Q: The target is a DUF5678 domain-containing protein from a Candidatus Bathyarchaeota archaeon: MQSEYLAMFDDHEQNWAWFKKNYQQLLKKFNREYVAIYQRKVVDHDKDLSHLAKRVRANYPSNRVLVEYVTSEKIVLVL

The starting antibody Fv, with each chain numbered sequentially, is: VH: EVKLVESGGGLVQPGGSLKLSCATSGFTFGFSFLYWVRQNSEKRLEWVAFIEVLWGDTFYADIVKGRFTISRDNAKNTLYLQMSRLKSEDTAMYYCTRLVYIFLPNSPIHNVLADWGQGTLVTVSA VL: DIQMTQTTSSLSASLGDRVTISCRASQDFKNRVNWYQQKPDGTVKLLIFYASNLQSGVPSRFSGSGSGTDYSLTISNLEQEDIATYFCQQLVRGIVTFGGGTKLEIL

Folding the sequences together gives this model.
Amino acid sequence: MQSEYLAMFDDHEQNWAWFKKNYQQLLKKFNREYVAIYQRKVVDHDKDLSHLAKRVRANYPSNRVLVEYVTSEKIVLVL
Amino acid sequence: EVKLVESGGGLVQPGGSLKLSCATSGFTFGFSFLYWVRQNSEKRLEWVAFIEVLWGDTFYADIVKGRFTISRDNAKNTLYLQMSRLKSEDTAMYYCTRLVYIFLPNSPIHNVLADWGQGTLVTVSA
Amino acid sequence: DIQMTQTTSSLSASLGDRVTISCRASQDFKNRVNWYQQKPDGTVKLLIFYASNLQSGVPSRFSGSGSGTDYSLTISNLEQEDIATYFCQQLVRGIVTFGGGTKLEIL
Repeated sequence: MQSEYLAMFDDHEQNWAWFKKNYQQLLKKFNREYVAIYQRKVVDHDKDLSHLAKRVRANYPSNRVLVEYVTSEKIVLVL
Repeated sequence: EVKLVESGGGLVQPGGSLKLSCATSGFTFGFSFLYWVRQNSEKRLEWVAFIEVLWGDTFYADIVKGRFTISRDNAKNTLYLQMSRLKSEDTAMYYCTRLVYIFLPNSPIHNVLADWGQGTLVTVSA
Repeated sequence: DIQMTQTTSSLSASLGDRVTISCRASQDFKNRVNWYQQKPDGTVKLLIFYASNLQSGVPSRFSGSGSGTDYSLTISNLEQEDIATYFCQQLVRGIVTFGGGTKLEIL
């Protein structure tokens, strides 16, 4: 069992829950950008995913970082 | 519309190799968790492998570890399963499926396998 | 060791009936139990998530219930299109475990 990867899924779920809860505030700051979320905080952002991913790999344990796109066009997900 | 289309199944002898493909569309491939799930002749469903596409982390069920490799091609939005040293117990219908997080206000986050392909049949027989 | 057990492998019922399919988890997954329908052609779709929430587009005659280790799927007013095999499933930290399935036949 890859137990360290299982713990990383827990972080992913917490970051995703945080992202969804704070989406409206994130939209005001980062519309049409990618945001990198680590430990329930935005730690970096960029309009270019490749540049953002490169910095995240360099500065964070990347598999514990959630990257999401923020846009006013985002639709409510499956209920 | 989300689509997942598996291909590459067929008849193979024990000890042989086979590479499955899953062509995808209708969702952001780069942010996905993608699975191979198989259904054996007894109709039991079991997960085989999954990949977190953005960072490339891969995970395997113990029974396939060391024999199967999950991979992807981001330019083609395609998931792969390279199968080697195949055994009769690997005979199954292989499904490609997508993990989705479901968020409802004031509820815990839920994980589901929301989108499924039609499957591709692998038969391992002497 | 994680197991999901559906002790009834096959169930027969008549159109219009109410049927209940049971699932027992080997441990308390805190309602992280989903239900899937597999049609005879092999098509799989999500019906119920988090024990009792109906997936979008699924008819309201489907419902889920349970807690702890015991979960149920109920189909009211059974229709011909409900001929299928039904699987319960847990997903925790990326690890997926399915029940053995319950095949529903209509007399």

A: All structures and outcomes here are computed predictions, untested by experiment.

Q: Determine whether predicted binding rises after heavy T28I and N106E.

A: It rises, and both mutations carry forward. Heavy Thr28 has no lasting contact, whereas the nonpolar Ile28 meets target Leu77. Heavy position 106 makes no stable contact either way. The hydrophobic pairing may help, but with two mutations and a shifted pose, the credit is uncertain.

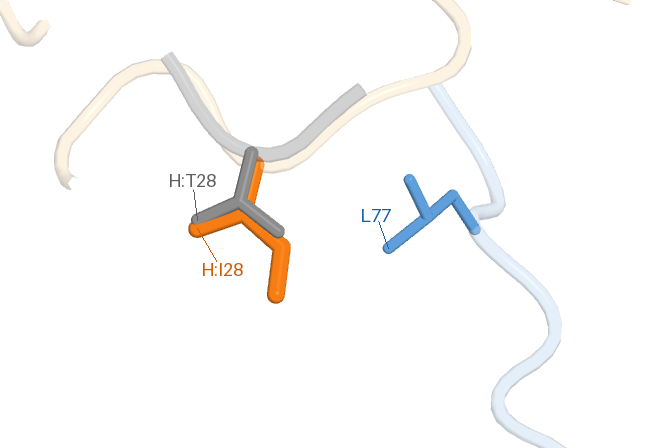
Heavy T28I beside target Leu77, with the old side chain gray, the new one orange and the target blue. Here and below, any dashes link polar atoms that lie close in one sampled model; the text follows the consensus of the predictions, so the two can differ.

Q: Is heavy W55Q a favourable change?

A: It is predicted to be highly unfavourable and is dropped. Heavy Trp55 nestles among target Ala53, Val56, Arg57, Ser62, Asn63 and Val67, hydrogen bonding to the backbone of Ser62 and Val65. Glutamine yields no reliable pose. It can form hydrogen bonds, but probably cannot replace the broad indole ring.

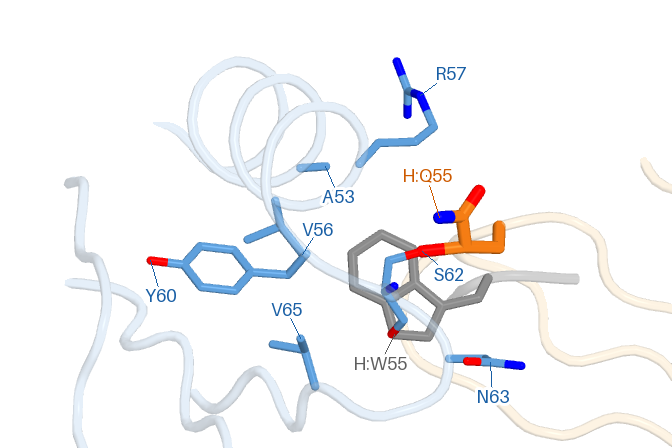
Heavy W55Q with target Ala53, Val56, Arg57, Ser62 and Val65.

Q: Relative to the best design so far, is heavy Y101F modelled as tighter or looser?

A: Tighter in the prediction, so it stays. Heavy Tyr101 touches target His12 and Trp16 and hydrogen bonds to that histidine. Phenylalanine gives up the bond, keeps both neighbours and adds target Phe9 and Glu13. Without its hydroxyl, the ring seems to settle better against this helix.

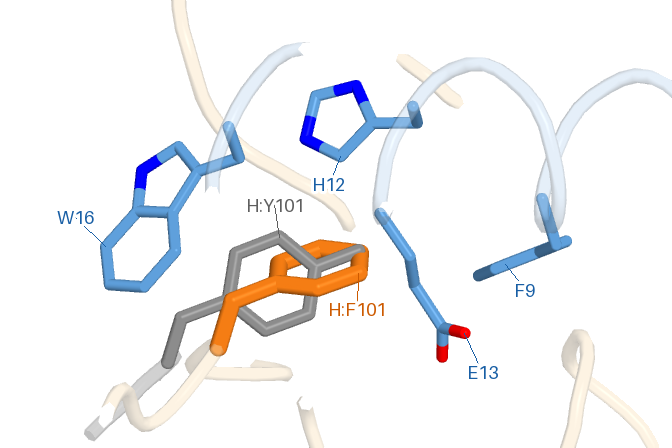
Heavy Y101F with target Phe9, His12, Glu13 and Trp16.

Q: With heavy W55N swapped in, does the antibody hold on any differently?

A: Yes, its predicted hold is far worse, so heavy Trp55 remains. No trustworthy placement emerges. Asparagine is shorter even than glutamine, and presumably cannot fill the site or reach both target backbone partners.

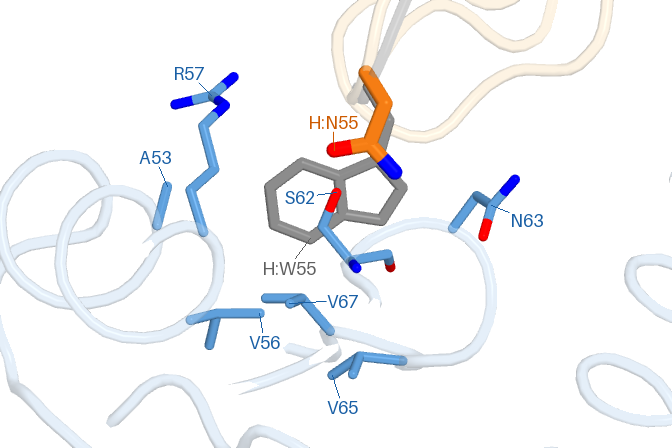
Heavy W55N laid onto the earlier pose, with target Val56, Arg57, Ser62, Val65 and Val67.

Q: Are heavy F31L and I109V expected to engage the target more strongly?

A: Yes, computed engagement is stronger, and both are kept. Heavy Leu31 retains phenylalanine's contacts with target Tyr34, Leu49 and Val67 and adds Glu68. Heavy Val109 touches target Glu13, Trp16 and Ala17, just as isoleucine does. Heavy Ile28 also gains target Tyr69 and heavy Leu54 gains target Leu49, while contacts with target Asn63 go. Leucine may let its neighbours sit closer, though neither mutation is tested alone.

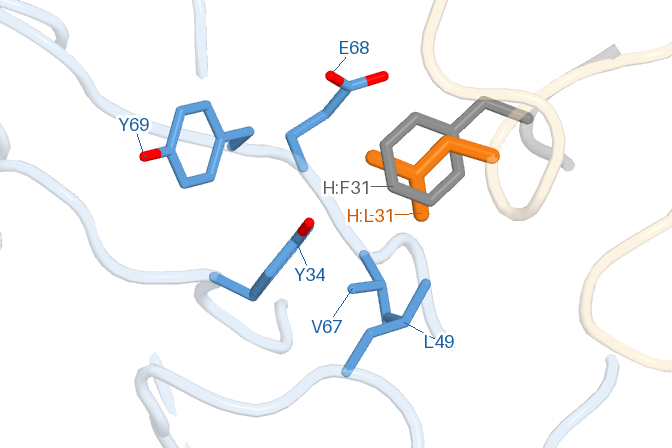
Heavy F31L with target Tyr34, Leu49, Val67, Glu68 and Tyr69.

Q: Does predicted binding rise after heavy E52G and F103L?

A: No, it falls sharply, and both are discarded. Heavy Glu52 grazes target His12, which glycine does not. Heavy Phe103 lies against target Ala17, Lys20 and Lys21, while leucine keeps only Lys21. Heavy Trp55 also loses both backbone hydrogen bonds. Glycine might loosen the loop carrying that tryptophan, but this trial cannot assign blame.

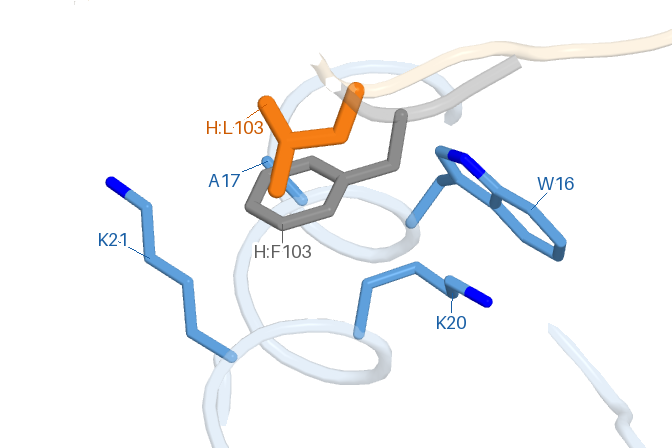
Heavy F103L with target Trp16, Ala17, Lys20 and Lys21.

Q: Could you say whether heavy S107D is favourable?

A: It is predicted to be neutral and is not kept. Neither serine nor aspartate touches the target consistently. Nearby, heavy Pro108 picks up target Ala17 as heavy Val109 loses target Trp16 and Ala17, apparently at no net cost.

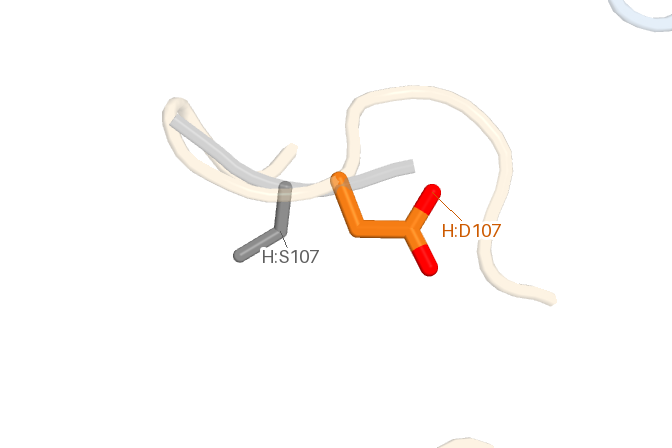
Heavy S107D, with no target residue near enough to draw.

Q: Is heavy N111R predicted to be tighter or looser than the best design so far?

A: Neither; modelled affinity is about equal, so heavy Asn111 stays. Arginine turns its hydrogen bond with target Glu13 into a salt bridge and touches target Phe9. However, light Arg93 loses packing against target Phe9 and Asp10, so gains and losses may cancel.

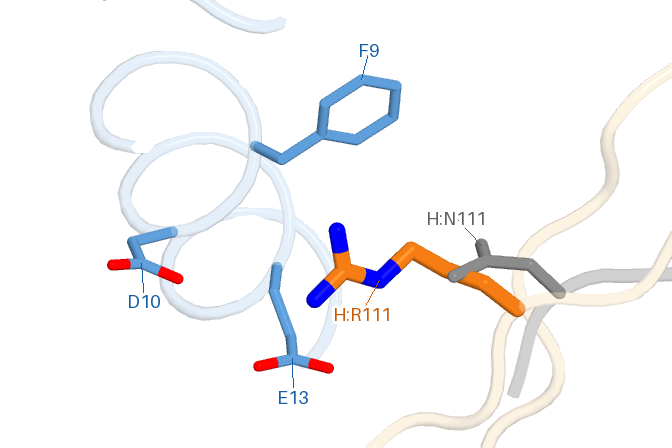
Heavy N111R with target Phe9, Asp10 and Glu13.

Q: If we swap in heavy W55L and V100M, does the hold change?

A: Yes, the modelled hold weakens, and neither is adopted. Heavy Leu55 still meets target Ala53, Val56, Arg57 and Ser62, and its backbone bonds to Arg57. It lacks tryptophan's ring NH, however, and the bonds to the backbone of target Ser62 and Val65 vanish. Heavy position 100 has no regular partner before or after, making the lost tryptophan the likelier, though unproven, cause.

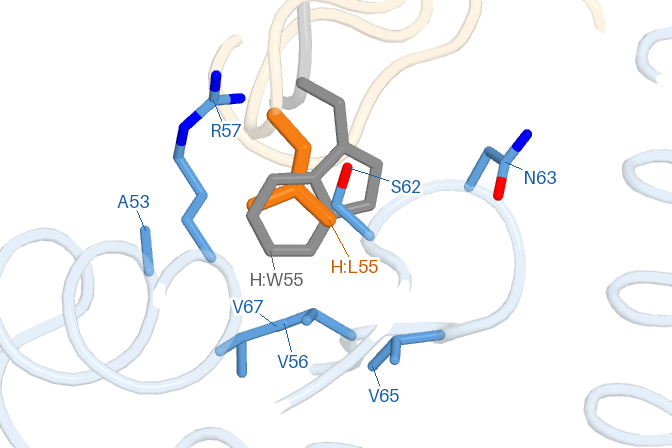
Heavy W55L with target Ala53, Val56, Arg57, Ser62 and Val65.

Q: Does light Q55E strengthen predicted engagement?

A: No, it is computed to be about as strong, and glutamine stays. Neither side chain makes lasting contact, so the added charge appears to have nothing to act on.

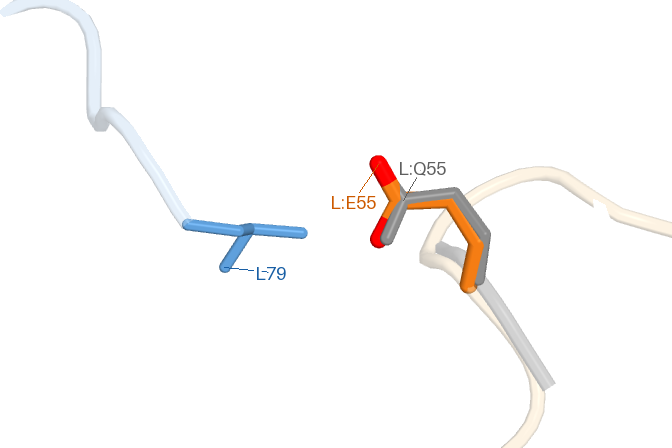
Light Q55E with target Leu79.

Q: Determine whether modelled binding rises after heavy L31W and W55Y.

A: It falls steeply in the prediction, and both are dropped. No dependable pose remains to show what replaces either residue's contacts. Tryptophan may crowd heavy Leu31's patch around target Tyr34, Leu49 and Val67, or tyrosine may miss heavy Trp55's backbone partners.

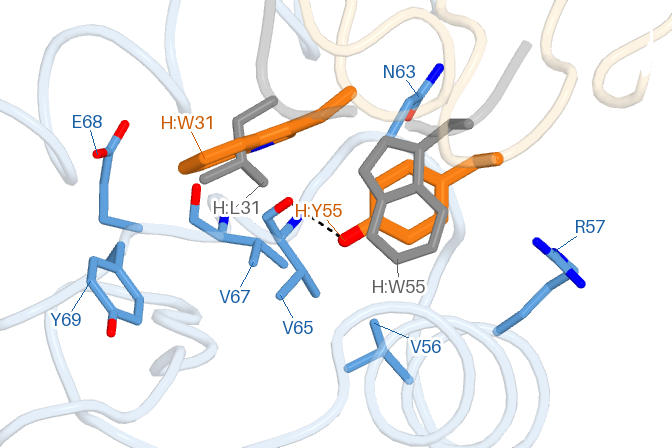
Heavy W55Y and L31W with target Val56, Arg57, Val65, Val67, Glu68 and Tyr69.

Q: Does heavy F103E count as favourable?

A: Yes, it is predicted to be favourable and carries forward. Phenylalanine rests on target Ala17, Lys20 and Lys21, whereas heavy Glu103 only brushes target Trp16, Ala17 and Lys20. Negative charge may suit the nearby lysines, although no salt bridge appears. Elsewhere, heavy Phe50 gains target Met8, heavy Glu52 settles against target His12, and the backbone of light Gly94 bonds to target Tyr5.

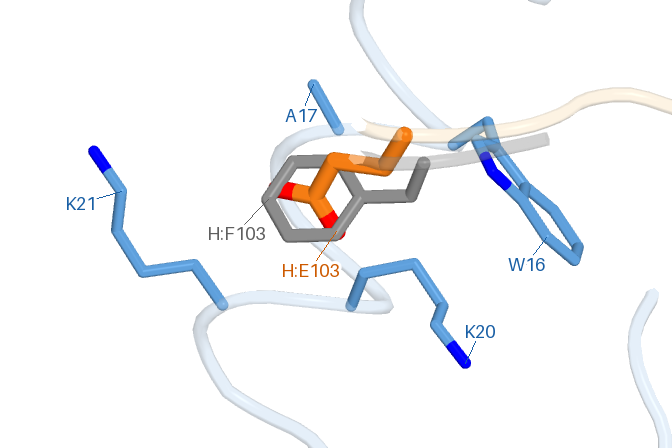
Heavy F103E with target Trp16, Ala17, Lys20 and Lys21.

Q: Against the best design so far, is heavy F59M computed to be tighter or looser?

A: Neither; predicted affinity roughly matches, and heavy Phe59 stays. Its ring touches target Tyr5 and Met8, while methionine keeps only Tyr5. Light Gly94 and Ile95 also lose that tyrosine, suggesting this edge of the interface is forgiving.

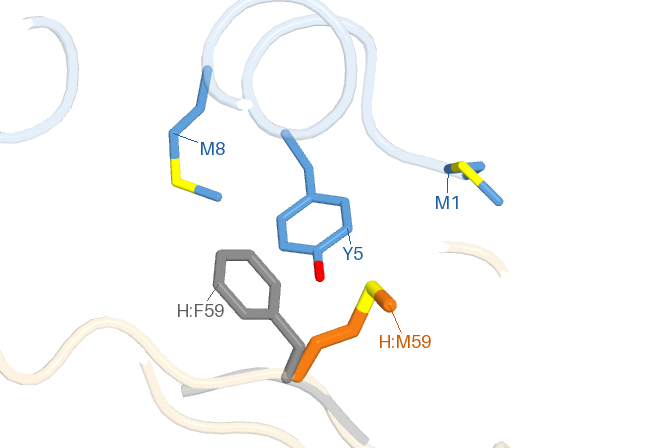
Heavy F59M with target Met1, Tyr5 and Met8.

Q: Does swapping in heavy L99K and N111Y alter the hold?

A: Yes, it is predicted to weaken, so neither is kept. Heavy Leu99 touches target Phe9, but lysine finds no steady partner. Heavy Tyr111 hydrogen bonds to target His12 in place of asparagine's bond to target Glu13. Either the lost nonpolar contact or the redirected bond could be responsible.

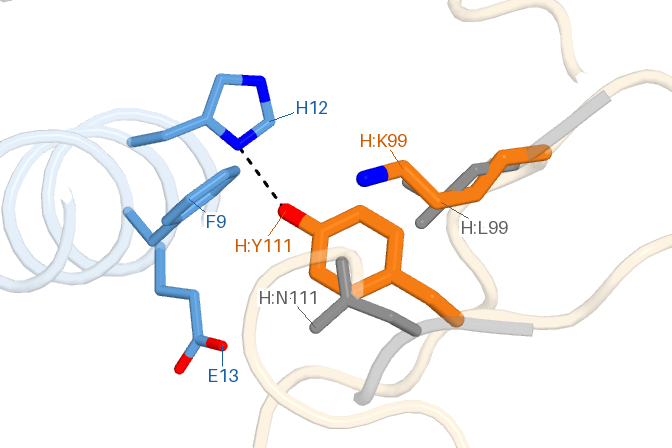
Heavy N111Y and L99K with target Phe9, His12 and Glu13.

Q: Is heavy L31N expected to engage more strongly?

A: No, far less strongly by prediction, so heavy Leu31 remains. Asparagine gains a hydrogen bond to the backbone of target Val67 but loses leucine's packing with target Tyr34, Leu49, Val67 and Glu68. The two are similar in size, which suggests this patch needs a hydrophobic side chain.

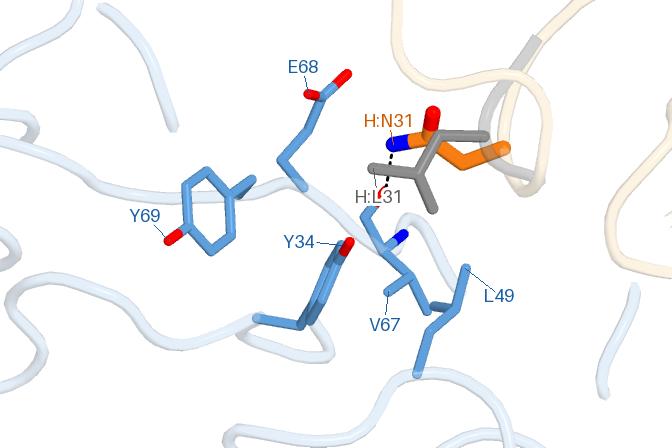
Heavy L31N with target Tyr34, Leu49, Val67, Glu68 and Tyr69.

Q: Does computed binding rise after heavy L31A and T58D?

A: No, predicted binding falls, and both are set aside. Heavy Ala31 only skims target Leu49 and Val67, probably being too short to cover leucine's patch. Heavy position 58 has no stable contact either way, though its new charge cannot be ruled out as a cause. Heavy Asn111 also loses its bond to target Glu13.

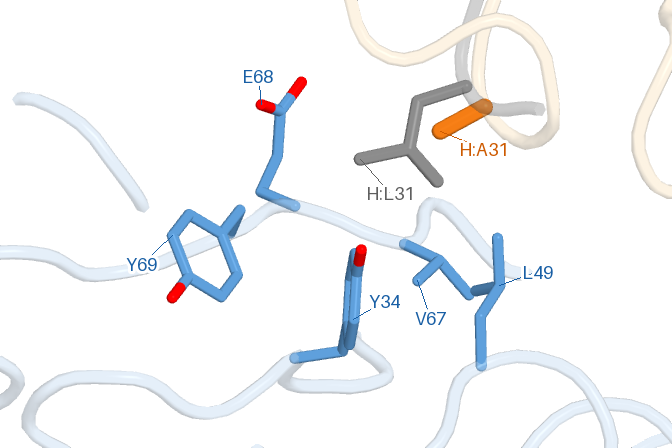
Heavy L31A with target Tyr34, Leu49, Val67, Glu68 and Tyr69.

Q: Are heavy G26N and light G94D favourable together?

A: They are predicted to be neutral, so both glycines stay. Heavy Asn26 makes fuller contact with target Leu77 than glycine does. Light Asp94 loses glycine's backbone bond to target Tyr5, and light Arg93 loses its salt bridge with target Asp10. These changes may offset one another.

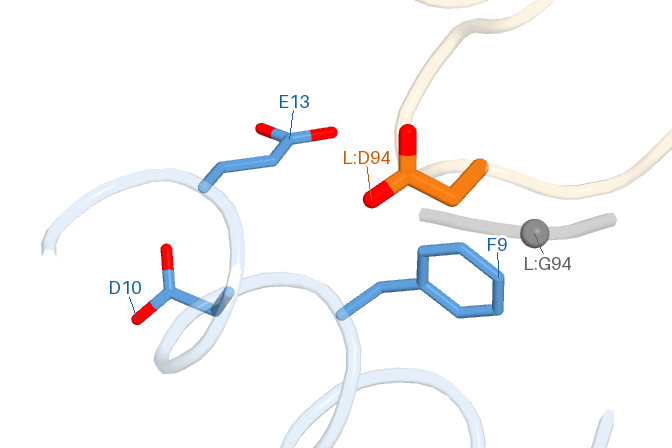
Light G94D, with the old binder laid onto the new pose, beside target Phe9, Asp10 and Glu13.

Q: Which design is best overall?

A: The one with heavy T28I, F31L, Y101F, F103E, N106E and I109V and an unchanged light chain. It is predicted to bind far better than the start, with a confidently modelled interface.

Its sequence is: VH: EVKLVESGGGLVQPGGSLKLSCATSGFIFGLSFLYWVRQNSEKRLEWVAFIEVLWGDTFYADIVKGRFTISRDNAKNTLYLQMSRLKSEDTAMYYCTRLVFIELPESPVHNVLADWGQGTLVTVSA VL: DIQMTQTTSSLSASLGDRVTISCRASQDFKNRVNWYQQKPDGTVKLLIFYASNLQSGVPSRFSGSGSGTDYSLTISNLEQEDIATYFCQQLVRGIVTFGGGTKLEIL

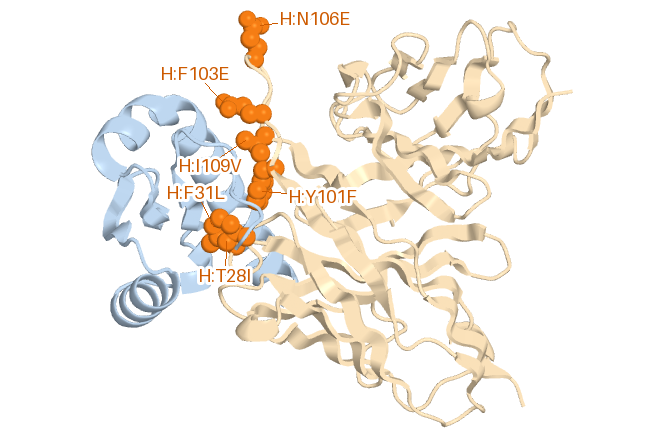
The final complex, with the target pale blue, the antibody pale orange and the mutated side chains as orange spheres.

Q: What does this target want from a binder?

A: The predictions favour two anchors. One is heavy Trp55, whose ring lies among target Ala53, Val56 and Arg57 while bonding to the backbone of target Ser62 and Val65. The other is a medium-sized hydrophobic residue, heavy Leu31, on target Tyr34, Leu49 and Val67, flanked by heavy Ile28 and Leu54.

Along the target helix bearing His12, Glu13 and Trp16, they favour a plain aromatic ring at heavy 101 and glutamate at heavy 103, near the target's lysines. Heavy Glu52, Leu99 and a partner for target Glu13 at heavy 111 look worth preserving, though that evidence comes from paired mutations. Heavy 59 and 107 and light 55 tolerate the substitutions tried.

The predictions argue against replacing heavy Trp55 or making heavy 31 polar, and less certainly against making the latter tiny or very bulky. An added hydrogen bond or salt bridge need not improve predicted binding when packing is lost along with it.